User: The target is EIIBCA-Man from Fusobacterium: MLEYFNSKLITYIDGRHTKAEVLKILVDLIGKNSDILKDEKHFYESIMAREELGSTGIGQGIAIPHTRSEQLDKIVVAVGLLENRINFNAPDGEDAKLIVLVGAPKGKNREYLSLVSDLTRTFRDKKFRESIICASNYQELLGSLAELK

The starting nanobody, numbered sequentially along its chain, is: EVQLVESGGGLVQPGGSLRLSCAASGFTFSSYSMSWVRQAPGKGLEWIGRIARSGITYYNPSLKSLVTISRDNSKNTLYLQMNSLRAEDTATYYCAKNQFIVTPDGTISNTPAYWGQGTTVTVSS

Co-folded model of the target and the binder:
């Protein structure tokens, strides 16, 4: 799982933001630090359109906003840890603090579903989740994410 | 300076159990992943498993049924419980402190970086 993460696509997000602003920050992070996005604006619109169909909060302070795109040839993951939580309409009513944005090729459905399942299972582990959510800066976040398998 | 001292090795009969300990000093033990690695005579290193600072464990799939890794942060001690030992488990067992590394391209790894002297386990009837 650690192989899907890149330190350049991990960030700590200070201050108060809307959901749209957080997702824009993460898409911009991908575009600034890689060439995987052929059309950054289109990718952002795709993420937002998917979120509008049903918010991607999974509970316990975690959201996994995602989209499928034919313009991607591999899975991309960007991670934001928020100083200030935001509403992702999670089933447990808890606002999100950890945002794991996933872009996936349309031709890699099994790999994508496996990754989302593995992320969900890993973040349901209380000890791991607490080590990430209690991070207060980029270096602490990075150190906790480096514990992934 | 990082110091890791393994203990609890010795002679054990096949089918037996053994618990190894690793006393850590010279760093904040609770802040780091720790690993167990072994080397059988004349063989290369074999990774046994890792325990995260959170307590989550990861195991070599071929050894998963034989071993349990635990830690006691209040005692700065790492443990390896081994059960149902076989002759092929004869090895020197090393405790290691992991360190995560980020390469310039952003790749993240979390691997053994500082090693103890090892403790020898001999499984023989």
């Amino acid at each position: 799982m650690l192989e899907y993460f890149n330190s350049k696509l991990i960030t700590y997000i200070d201050g108060r933001h809307t959901k749209a602003e957080v997702l824009k920050i993460l898409v911009d992070l991908i575009g600034k630090n890689s060439d995987i996005l052929k059309d950054e604006k289109h990718f952002y619109e795709s993420i937002m359109a998917r979120e509008e169909l049903g918010s991607t909060g999974i509970g316990q302070g975690i959201a996994i906003p995602h989209t499928r795109s034919e313009q991607l040839d591999k899975i991309v993951v960007a991670v934001g840890l928020l100083e200030n939580r935001i509403n992702f309409n999670a089933p447990d009513g808890e606002d999100a603090k950890l945002i794991v944005l996933v872009g996936a090729p349309k031709g890699k459905n099994r790999e994508y579903l496996s990754l989302v399942s593995d992320l969900t299972r890993t973040f349901r582990d209380k000890k791991f989740r607490e080590s990430i959510i209690c991070a207060s800066n980029y270096q602490e976040l990075l150190g906790s994410l480096a514990e992934l398998k | 300076e990082v110091q890791l001292v393994e203990s609890g090795g010795g002679l054990v009969q096949p089918g037996g159990s053994l618990r190894l300990s690793c006393a850590a000093s010279g760093f904040t033990f609770s802040s780091y992943s720790m690993s167990w690695v072994r080397q059988a005579p004349g063989k290369g290193l074999e990774w046994i498993g890792r325990i995260a600072r959170s307590g989550i464990t990861y195991y070599n799939p071929s050894l998963k049924s034989l071993v349990t890794i635990s830690r006691d942060n209040s005692k700065n001690t790492l443990y390896l419980q081994m059960n149902s030992l076989r002759a092929e488990d004869t090895a020197t067992y090393y405790c290691a402190k992991n360190q995560f590394i980020v390469t310039p391209d952003g790749t993240i790894s979390n691997t053994p970086a500082y090693w103890g002297q090892g403790t020898t386990v001999t499984v023989s009837s």

Reply: All structures and outcomes here come from comparing computed models, with nothing measured.

User: What happens to binding when the binder carries Pro104Gln+Asn110His? In CDR3, Pro104's backbone hydrogen-bonds to target Lys8, and Asn110 bonds to the backbone of target Ala146.

Reply: Predicted binding deteriorates sharply, so the starting design stays. The candidate has no reliable placement on the target. Losing proline may loosen the loop, or histidine may not fit where asparagine does.

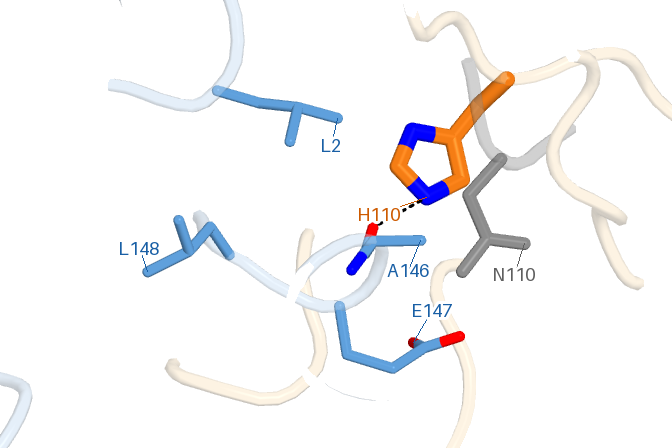
Asn110His, with the old side chain gray, the new one orange, and target Leu2, Ala146, Glu147 and Leu148 blue. In every panel, a dashed line is a polar contact in that particular model; a bond that most other predictions lack is treated as absent in the text.

User: I'm thinking about Ser33Arg+Ala52Lys. Ser33 in CDR1 hydrogen-bonds to target Glu147, and Ala52 in CDR2 rests against it. Worth it?

Reply: Probably not; binding is predicted to fall steeply, and the pair is dropped. No convincing complex emerges. Positive charges might seem to suit a glutamate, but two long side chains may crowd it.

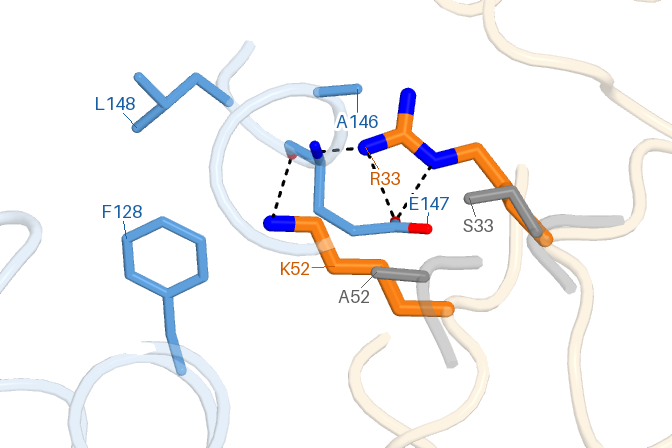
Ser33Arg+Ala52Lys with target Phe128, Ala146, Glu147 and Leu148.

User: Should I expect Asp105Glu+Thr107Ile to leave binding intact, or change it? In CDR3, Asp105's backbone hydrogen-bonds to target Asn6, which Thr107 only grazes.

Reply: Predicted binding stays about level, so neither substitution is adopted. Glu105 keeps the bond, plausibly because it needs no particular side chain, and Ile107 remains peripheral. Binder Gly106 loses a hydrogen bond to target Ser7.

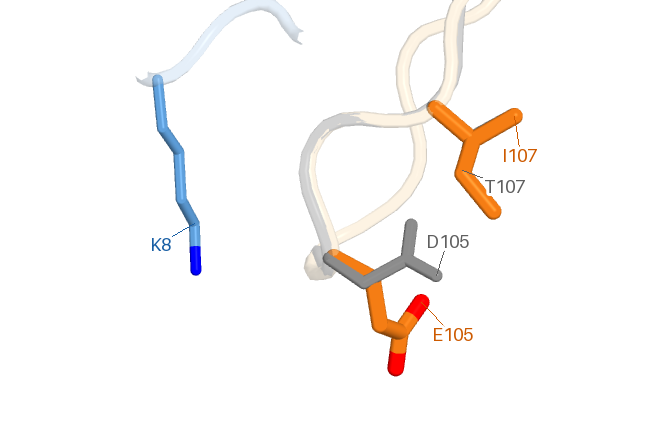
Asp105Glu+Thr107Ile with target Lys8.

User: What is your best estimate for Ser33Pro+Ile108Val: does it strengthen, weaken or preserve binding? Ser33 bonds to target Glu147, while Ile108 in CDR3 nestles among target Leu2, Ser7, Leu142 and Ala146.

Reply: It weakens it greatly, by this prediction, and is discarded. The new contacts are uncertain. Proline removes a hydroxyl and a backbone hydrogen-bond donor, while the shorter valine may underfill a largely hydrophobic pocket.

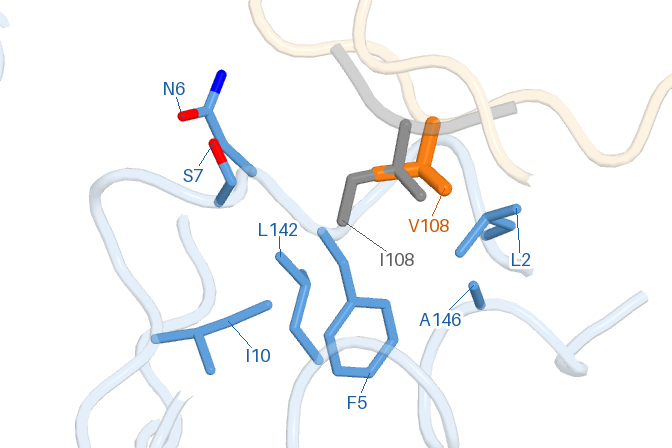
Ile108Val, overlaid on the earlier design's pose, among target Leu2, Phe5, Ser7, Leu142 and Ala146.

User: Can you tell me whether Ser33Lys+Phe100His damages the interface? Ser33 bonds to target Glu147, and Phe100 in CDR3 lies against target Leu142, Gly143 and Ala146.

Reply: Yes, predicted binding suffers badly, and the candidate is set aside. It finds no dependable binding position. The smaller, more polar histidine may cover that nonpolar helix surface poorly, though lysine could equally be responsible.

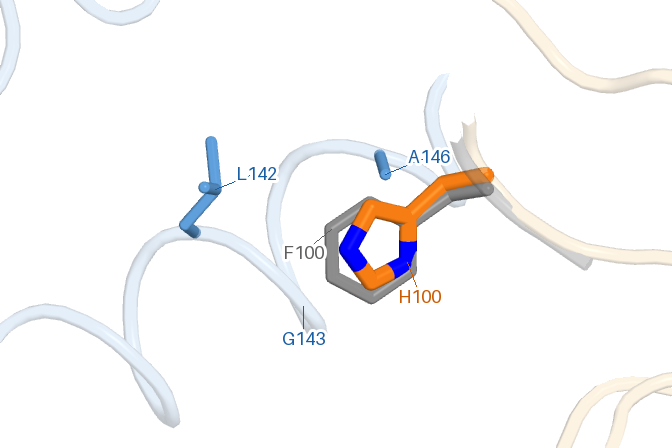
Phe100His with target Leu142, Gly143 and Ala146.

User: What does Asp105Asn+Asn110Phe do to affinity? Asp105's backbone bonds to target Asn6, and Asn110 to the backbone of target Ala146.

Reply: It greatly reduces predicted affinity, so the starting design stands. The complex is left unresolved. Phenylalanine is the likelier cause, since its bulky ring cannot replace asparagine's hydrogen bond, but the pairing prevents a firm assignment.

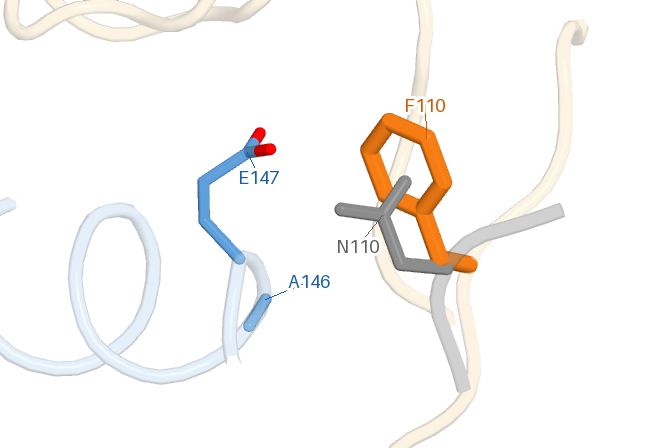
Asn110Phe with target Ala146 and Glu147.

User: What happens with Arg53Ile+Phe100Trp? Arg53 in CDR2 hydrogen-bonds to target Ser144 and, through its backbone, to target Glu147. Phe100 covers target Leu142, Gly143 and Ala146.

Reply: Binding is predicted to deteriorate, and neither substitution is kept. Trp100 covers the same patch, but Ile53 only leans on target Glu147, without the hydrogen bonds. Binder Arg50 also loses its bond to the backbone of target Leu148. Those polar losses may explain the decline.

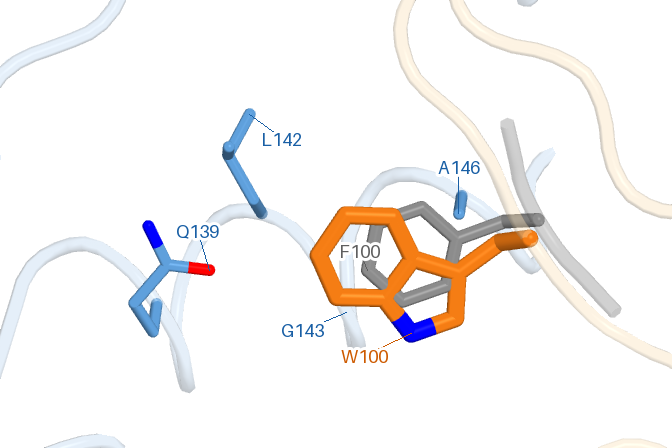
Phe100Trp with target Gln139, Leu142, Gly143 and Ala146.

User: Is Tyr59His+Ile108Val worth it? Tyr59 in CDR2 has no consistent target contact, while Ile108 sits among target Leu2, Ser7, Leu142 and Ala146.

Reply: Probably not; a large fall in binding is predicted, and the pair is dropped. No trustworthy arrangement appears. Valine has now fared badly with different partners, suggesting that the pocket needs isoleucine's extra carbon, although it is never tested alone.

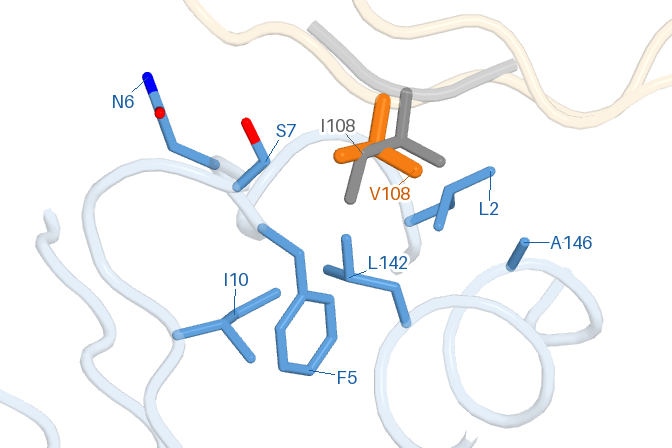
Ile108Val among target Leu2, Phe5, Ser7, Ile10, Leu142 and Ala146.

User: Should Asp105Gln+Gly106Thr leave binding intact, or change it? Asp105's backbone bonds to target Asn6, and Gly106 pairs backbone to backbone with target Ser7.

Reply: The predicted change is much for the worse, so it is not carried forward. The binder cannot be placed with any certainty. Glycine may permit a close approach or a backbone turn that branched threonine obstructs.

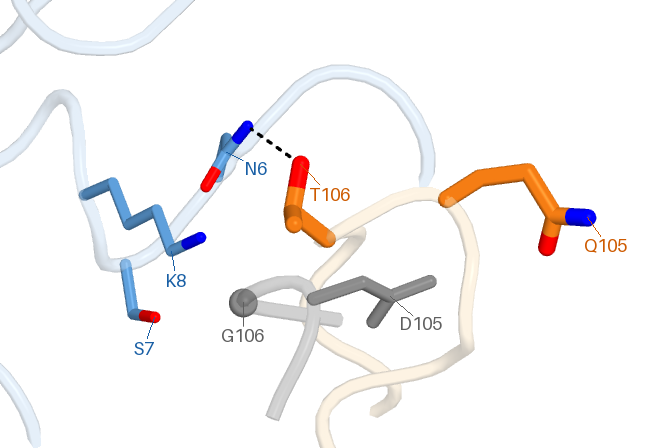
Asp105Gln+Gly106Thr with target Asn6, Ser7 and Lys8.

User: Would you estimate that Ser54Asp+Gly106Ser strengthens, weakens or preserves binding? Ser54 in CDR2 touches target Lys127, and Gly106 hydrogen-bonds to target Ser7.

Reply: It weakens it severely, by the computed estimate, and is rejected. There are no dependable contacts to inspect. Even serine may be too large at binder position 106, or aspartate may fit poorly despite the target's nearby lysine.

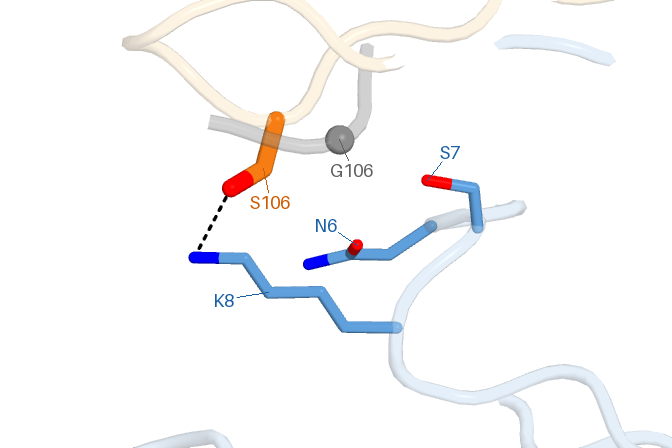
Gly106Ser with target Asn6, Ser7 and Lys8.

User: Does Ser33Leu+Ile56Leu damage the interface? Ser33 hydrogen-bonds to target Glu147, and Ile56 in CDR2 rests on target Asp125 and Phe128.

Reply: No, binding is predicted to benefit, and this becomes the best design so far. Leu33 lies against target Glu147, and Leu56 keeps isoleucine's partners. Binder Arg53 gains a salt bridge to that glutamate, while binder Tyr58 loses its bond to the glutamate's backbone. Leu33 may help seat the glutamate by covering its carbon stem, but either leucine could supply the gain.

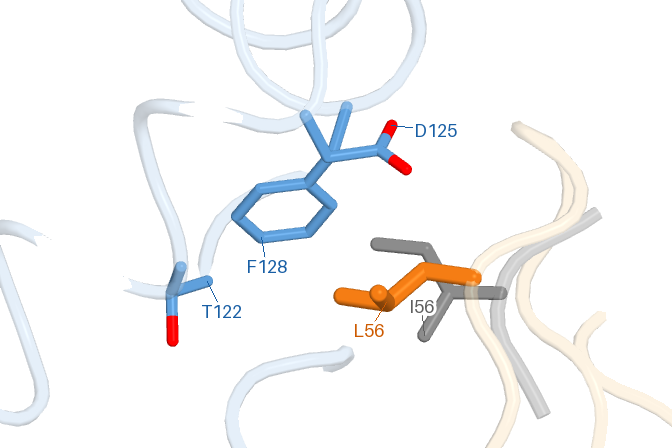
Ile56Leu with target Thr122, Asp125 and Phe128.

User: What does adding Ser54Asn+Ser109Asn do to affinity? Ser54 now touches target Lys127 and Phe128, and Ser109 in CDR3 just brushes target Leu2.

Reply: It sharply reduces predicted affinity, so both serines stay. Asn54 still touches target Lys127 and bonds to its backbone, but leaves target Phe128. Asn109 makes no lasting contact. A snug fit may matter more than an added hydrogen bond, though these contacts hardly explain so large a drop.

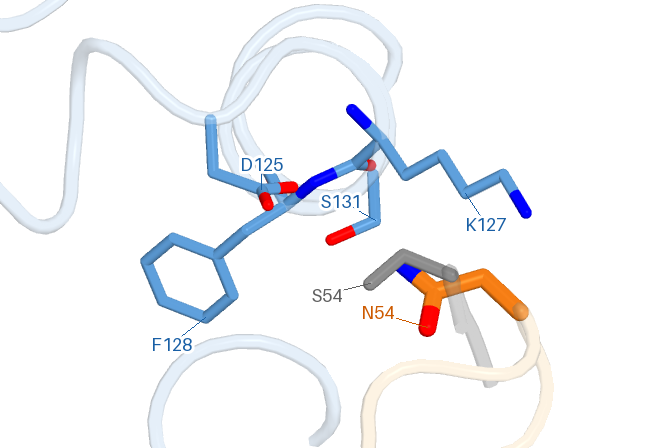
Ser54Asn with target Asp125, Lys127, Phe128 and Ser131.

User: What happens when the binder carries Arg53Ser+Ser54Asp? Arg53 bonds to target Ser144 and Glu147, including the salt bridge, and Ser54 meets target Lys127 and Phe128.

Reply: Predicted binding deteriorates greatly, and the best design so far is unchanged. No clear binding mode emerges. Removing a positive charge while adding a negative one may be unfavorable near target Asp125 and Glu147.

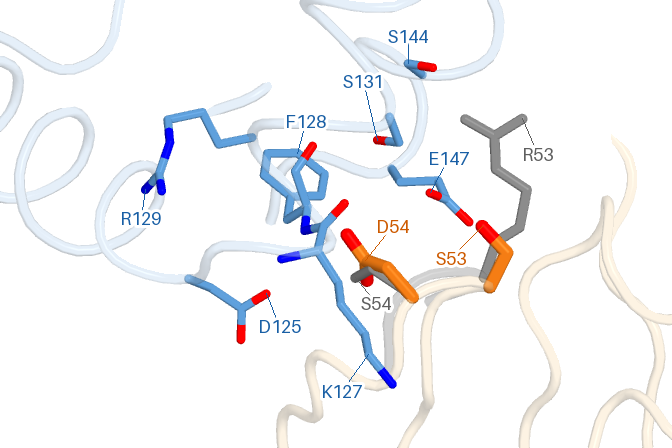
Arg53Ser+Ser54Asp, overlaid on the earlier design's pose, with target Asp125, Lys127, Phe128, Ser144 and Glu147.

User: I'm considering Phe100Tyr+Ile101Thr. Phe100 lies on target Leu142, Gly143 and Ala146, while its neighbor Ile101 has no regular contact. Worth it?

Reply: Probably, yes. A gain in binding is predicted, making this the best design so far. Tyr100 covers the same residues and Thr101 stays off the target, so the contacts do not explain the gain. The pair may preserve the ring's fit over the target's glycine while making exposed parts of the loop more comfortable in water.

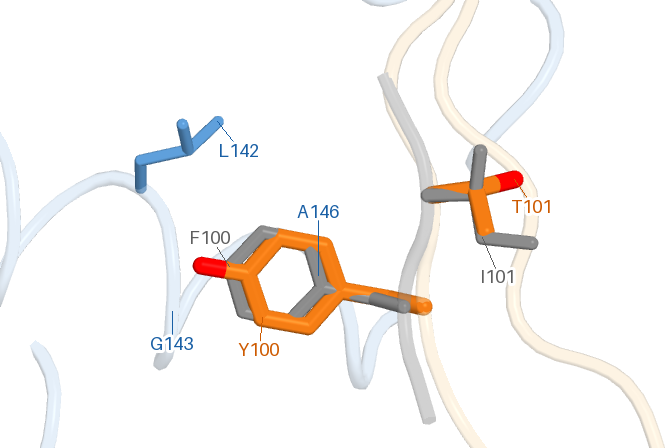
Phe100Tyr+Ile101Thr with target Leu142, Gly143 and Ala146.

User: Should I expect Arg53Ser+Thr107His to leave binding intact, or change it? Arg53 still engages target Ser144 and Glu147, and Thr107 skims target Asn6.

Reply: Expect a change for the better; this becomes the best design so far. Ser53 gives up the salt bridge and the bond to target Ser144, but hydrogen-bonds to target Glu147 through both backbone and side chain. Binder Leu33 gains a backbone bond to that glutamate. His107 remains peripheral, and binder Ile108 loses a contact with target Asn6.

Serine may let the glutamate settle closer to the binder's backbone, though histidine could contribute. This also suggests that Ser54Asp was the liability in the previous Arg53Ser candidate.

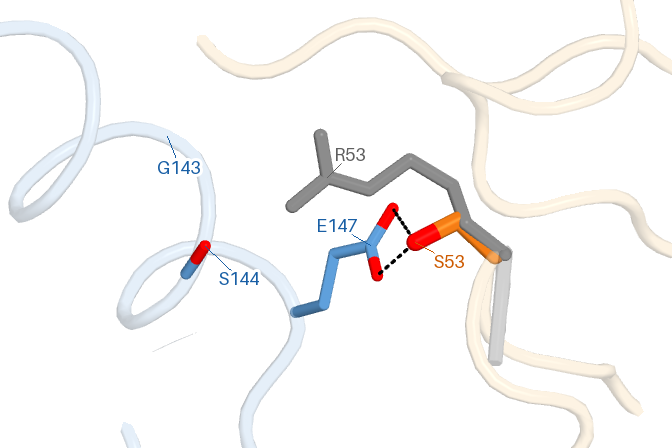
Arg53Ser with target Gly143, Ser144 and Glu147.

User: By your estimate, does Tyr32Pro+Leu33Ile strengthen, weaken or preserve binding? In CDR1, Tyr32 scarcely reaches target Glu147, while Leu33 rests against it and offers a backbone hydrogen bond.

Reply: It weakens it, by this prediction, and is not kept. Pro32 stays marginal, and Ile33 touches the glutamate without the bond. Binder Arg50 and Gly106 lose bonds to target Leu148 and Ser7 respectively, and binder Leu56 leaves target Phe128. Proline's rigidity or isoleucine's branching near the backbone may reshape CDR1 and shift the whole interface.

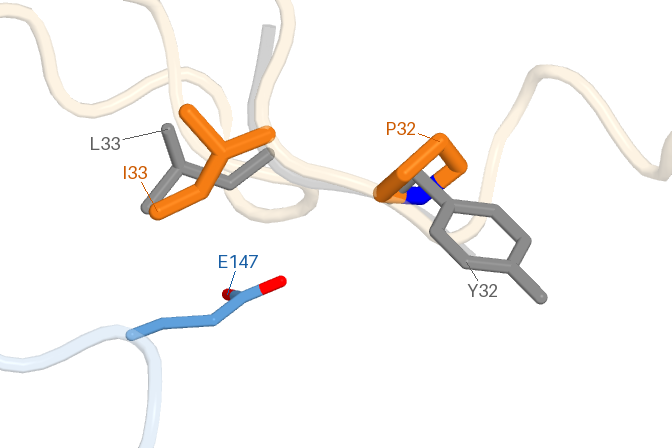
Tyr32Pro+Leu33Ile with target Glu147.

User: Would Tyr58His+Gly106Leu damage the interface? Tyr58 in CDR2 lies against target Lys149, and Gly106 pairs with the backbone of target Ser7.

Reply: Yes, binding is expected to suffer heavily, and the pair is dropped. The binder's position is uncertain. Leucine may block the backbone pairing, consistent with the other glycine replacements, and histidine may offer the target's lysine less surface.

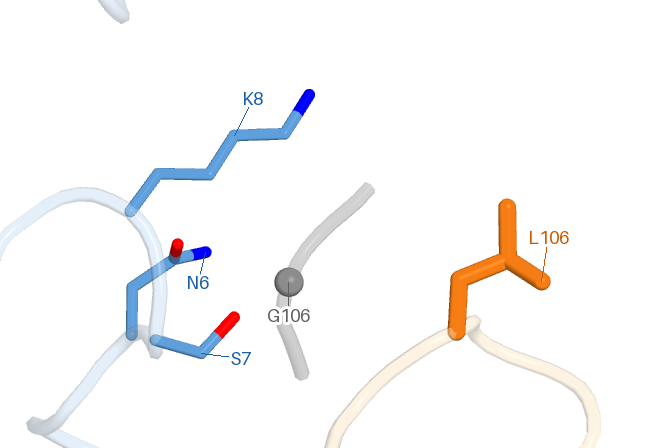
Gly106Leu, overlaid on the earlier design's pose, with target Asn6, Ser7 and Lys8.

User: What does Ser53His+Gly106Gln do to affinity? Ser53 hydrogen-bonds to target Glu147, and Gly106 to target Ser7.

Reply: It reduces predicted affinity by a wide margin and is discarded. No well-defined complex results. Losing glycine is again a plausible cause, although histidine could also crowd the target's glutamate.

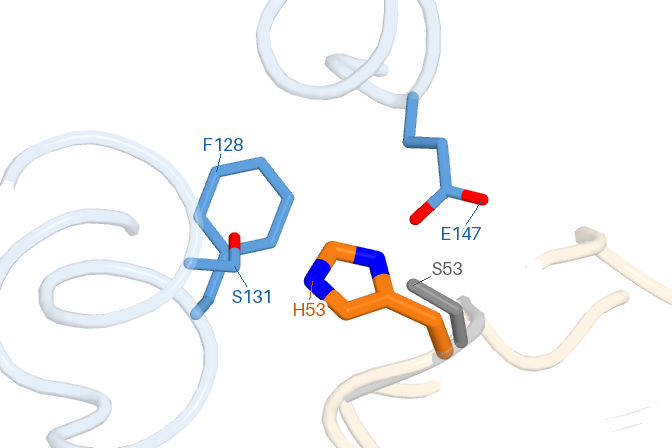
Ser53His with target Phe128, Ser131 and Glu147.

User: Which design is best overall, and what does this target want from a binder?

Reply: The best carries Ser33Leu+Arg53Ser+Ile56Leu+Phe100Tyr+Ile101Thr+Thr107His. Its complex is confidently modelled, and it is predicted to bind far better than the start.

Its sequence is: EVQLVESGGGLVQPGGSLRLSCAASGFTFSSYLMSWVRQAPGKGLEWIGRIASSGLTYYNPSLKSLVTISRDNSKNTLYLQMNSLRAEDTATYYCAKNQYTVTPDGHISNTPAYWGQGTTVTVSS

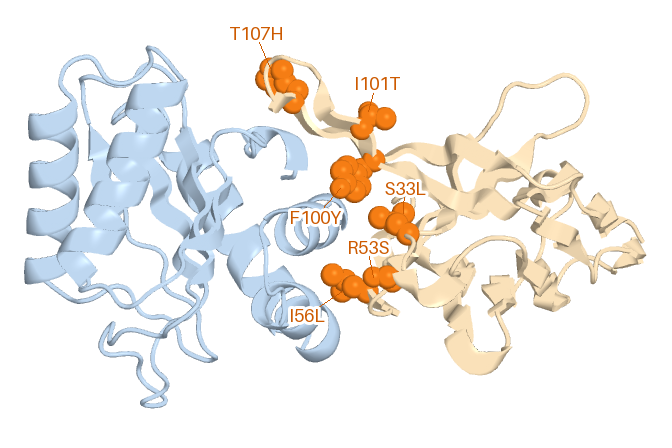
The whole final complex, with the target pale blue, the binder pale orange, and side chains that differ from the start as orange spheres.

The predictions favor surrounding target Glu147 with close packing and hydrogen bonds, supplied by binder Leu33, a small Ala52 and a short, polar Ser53. Binder Arg50 and Asn110 hold the target's backbone from Ala146 to Leu148. Nearby, a small Ser54 and a hydrophobic Leu56 in the binder meet target Phe128, while binder Tyr58 supports target Lys149.

In CDR3, they favor an aromatic Tyr100 over the target helix at Gly143, and a full-sized hydrophobic Ile108 among target Leu2, Phe5, Leu142 and Ala146. The binder's backbone from 104 to 106 bonds to the target's Asn6 to Lys8 loop, with glycine preferred at 106.

In the binder, they argue against replacing Gly106, shortening Ile108, putting rings at 110, using aspartate or asparagine at 54, or placing proline or a long positive side chain at 33. Because every candidate pairs two substitutions, these preferences for individual positions remain inferences.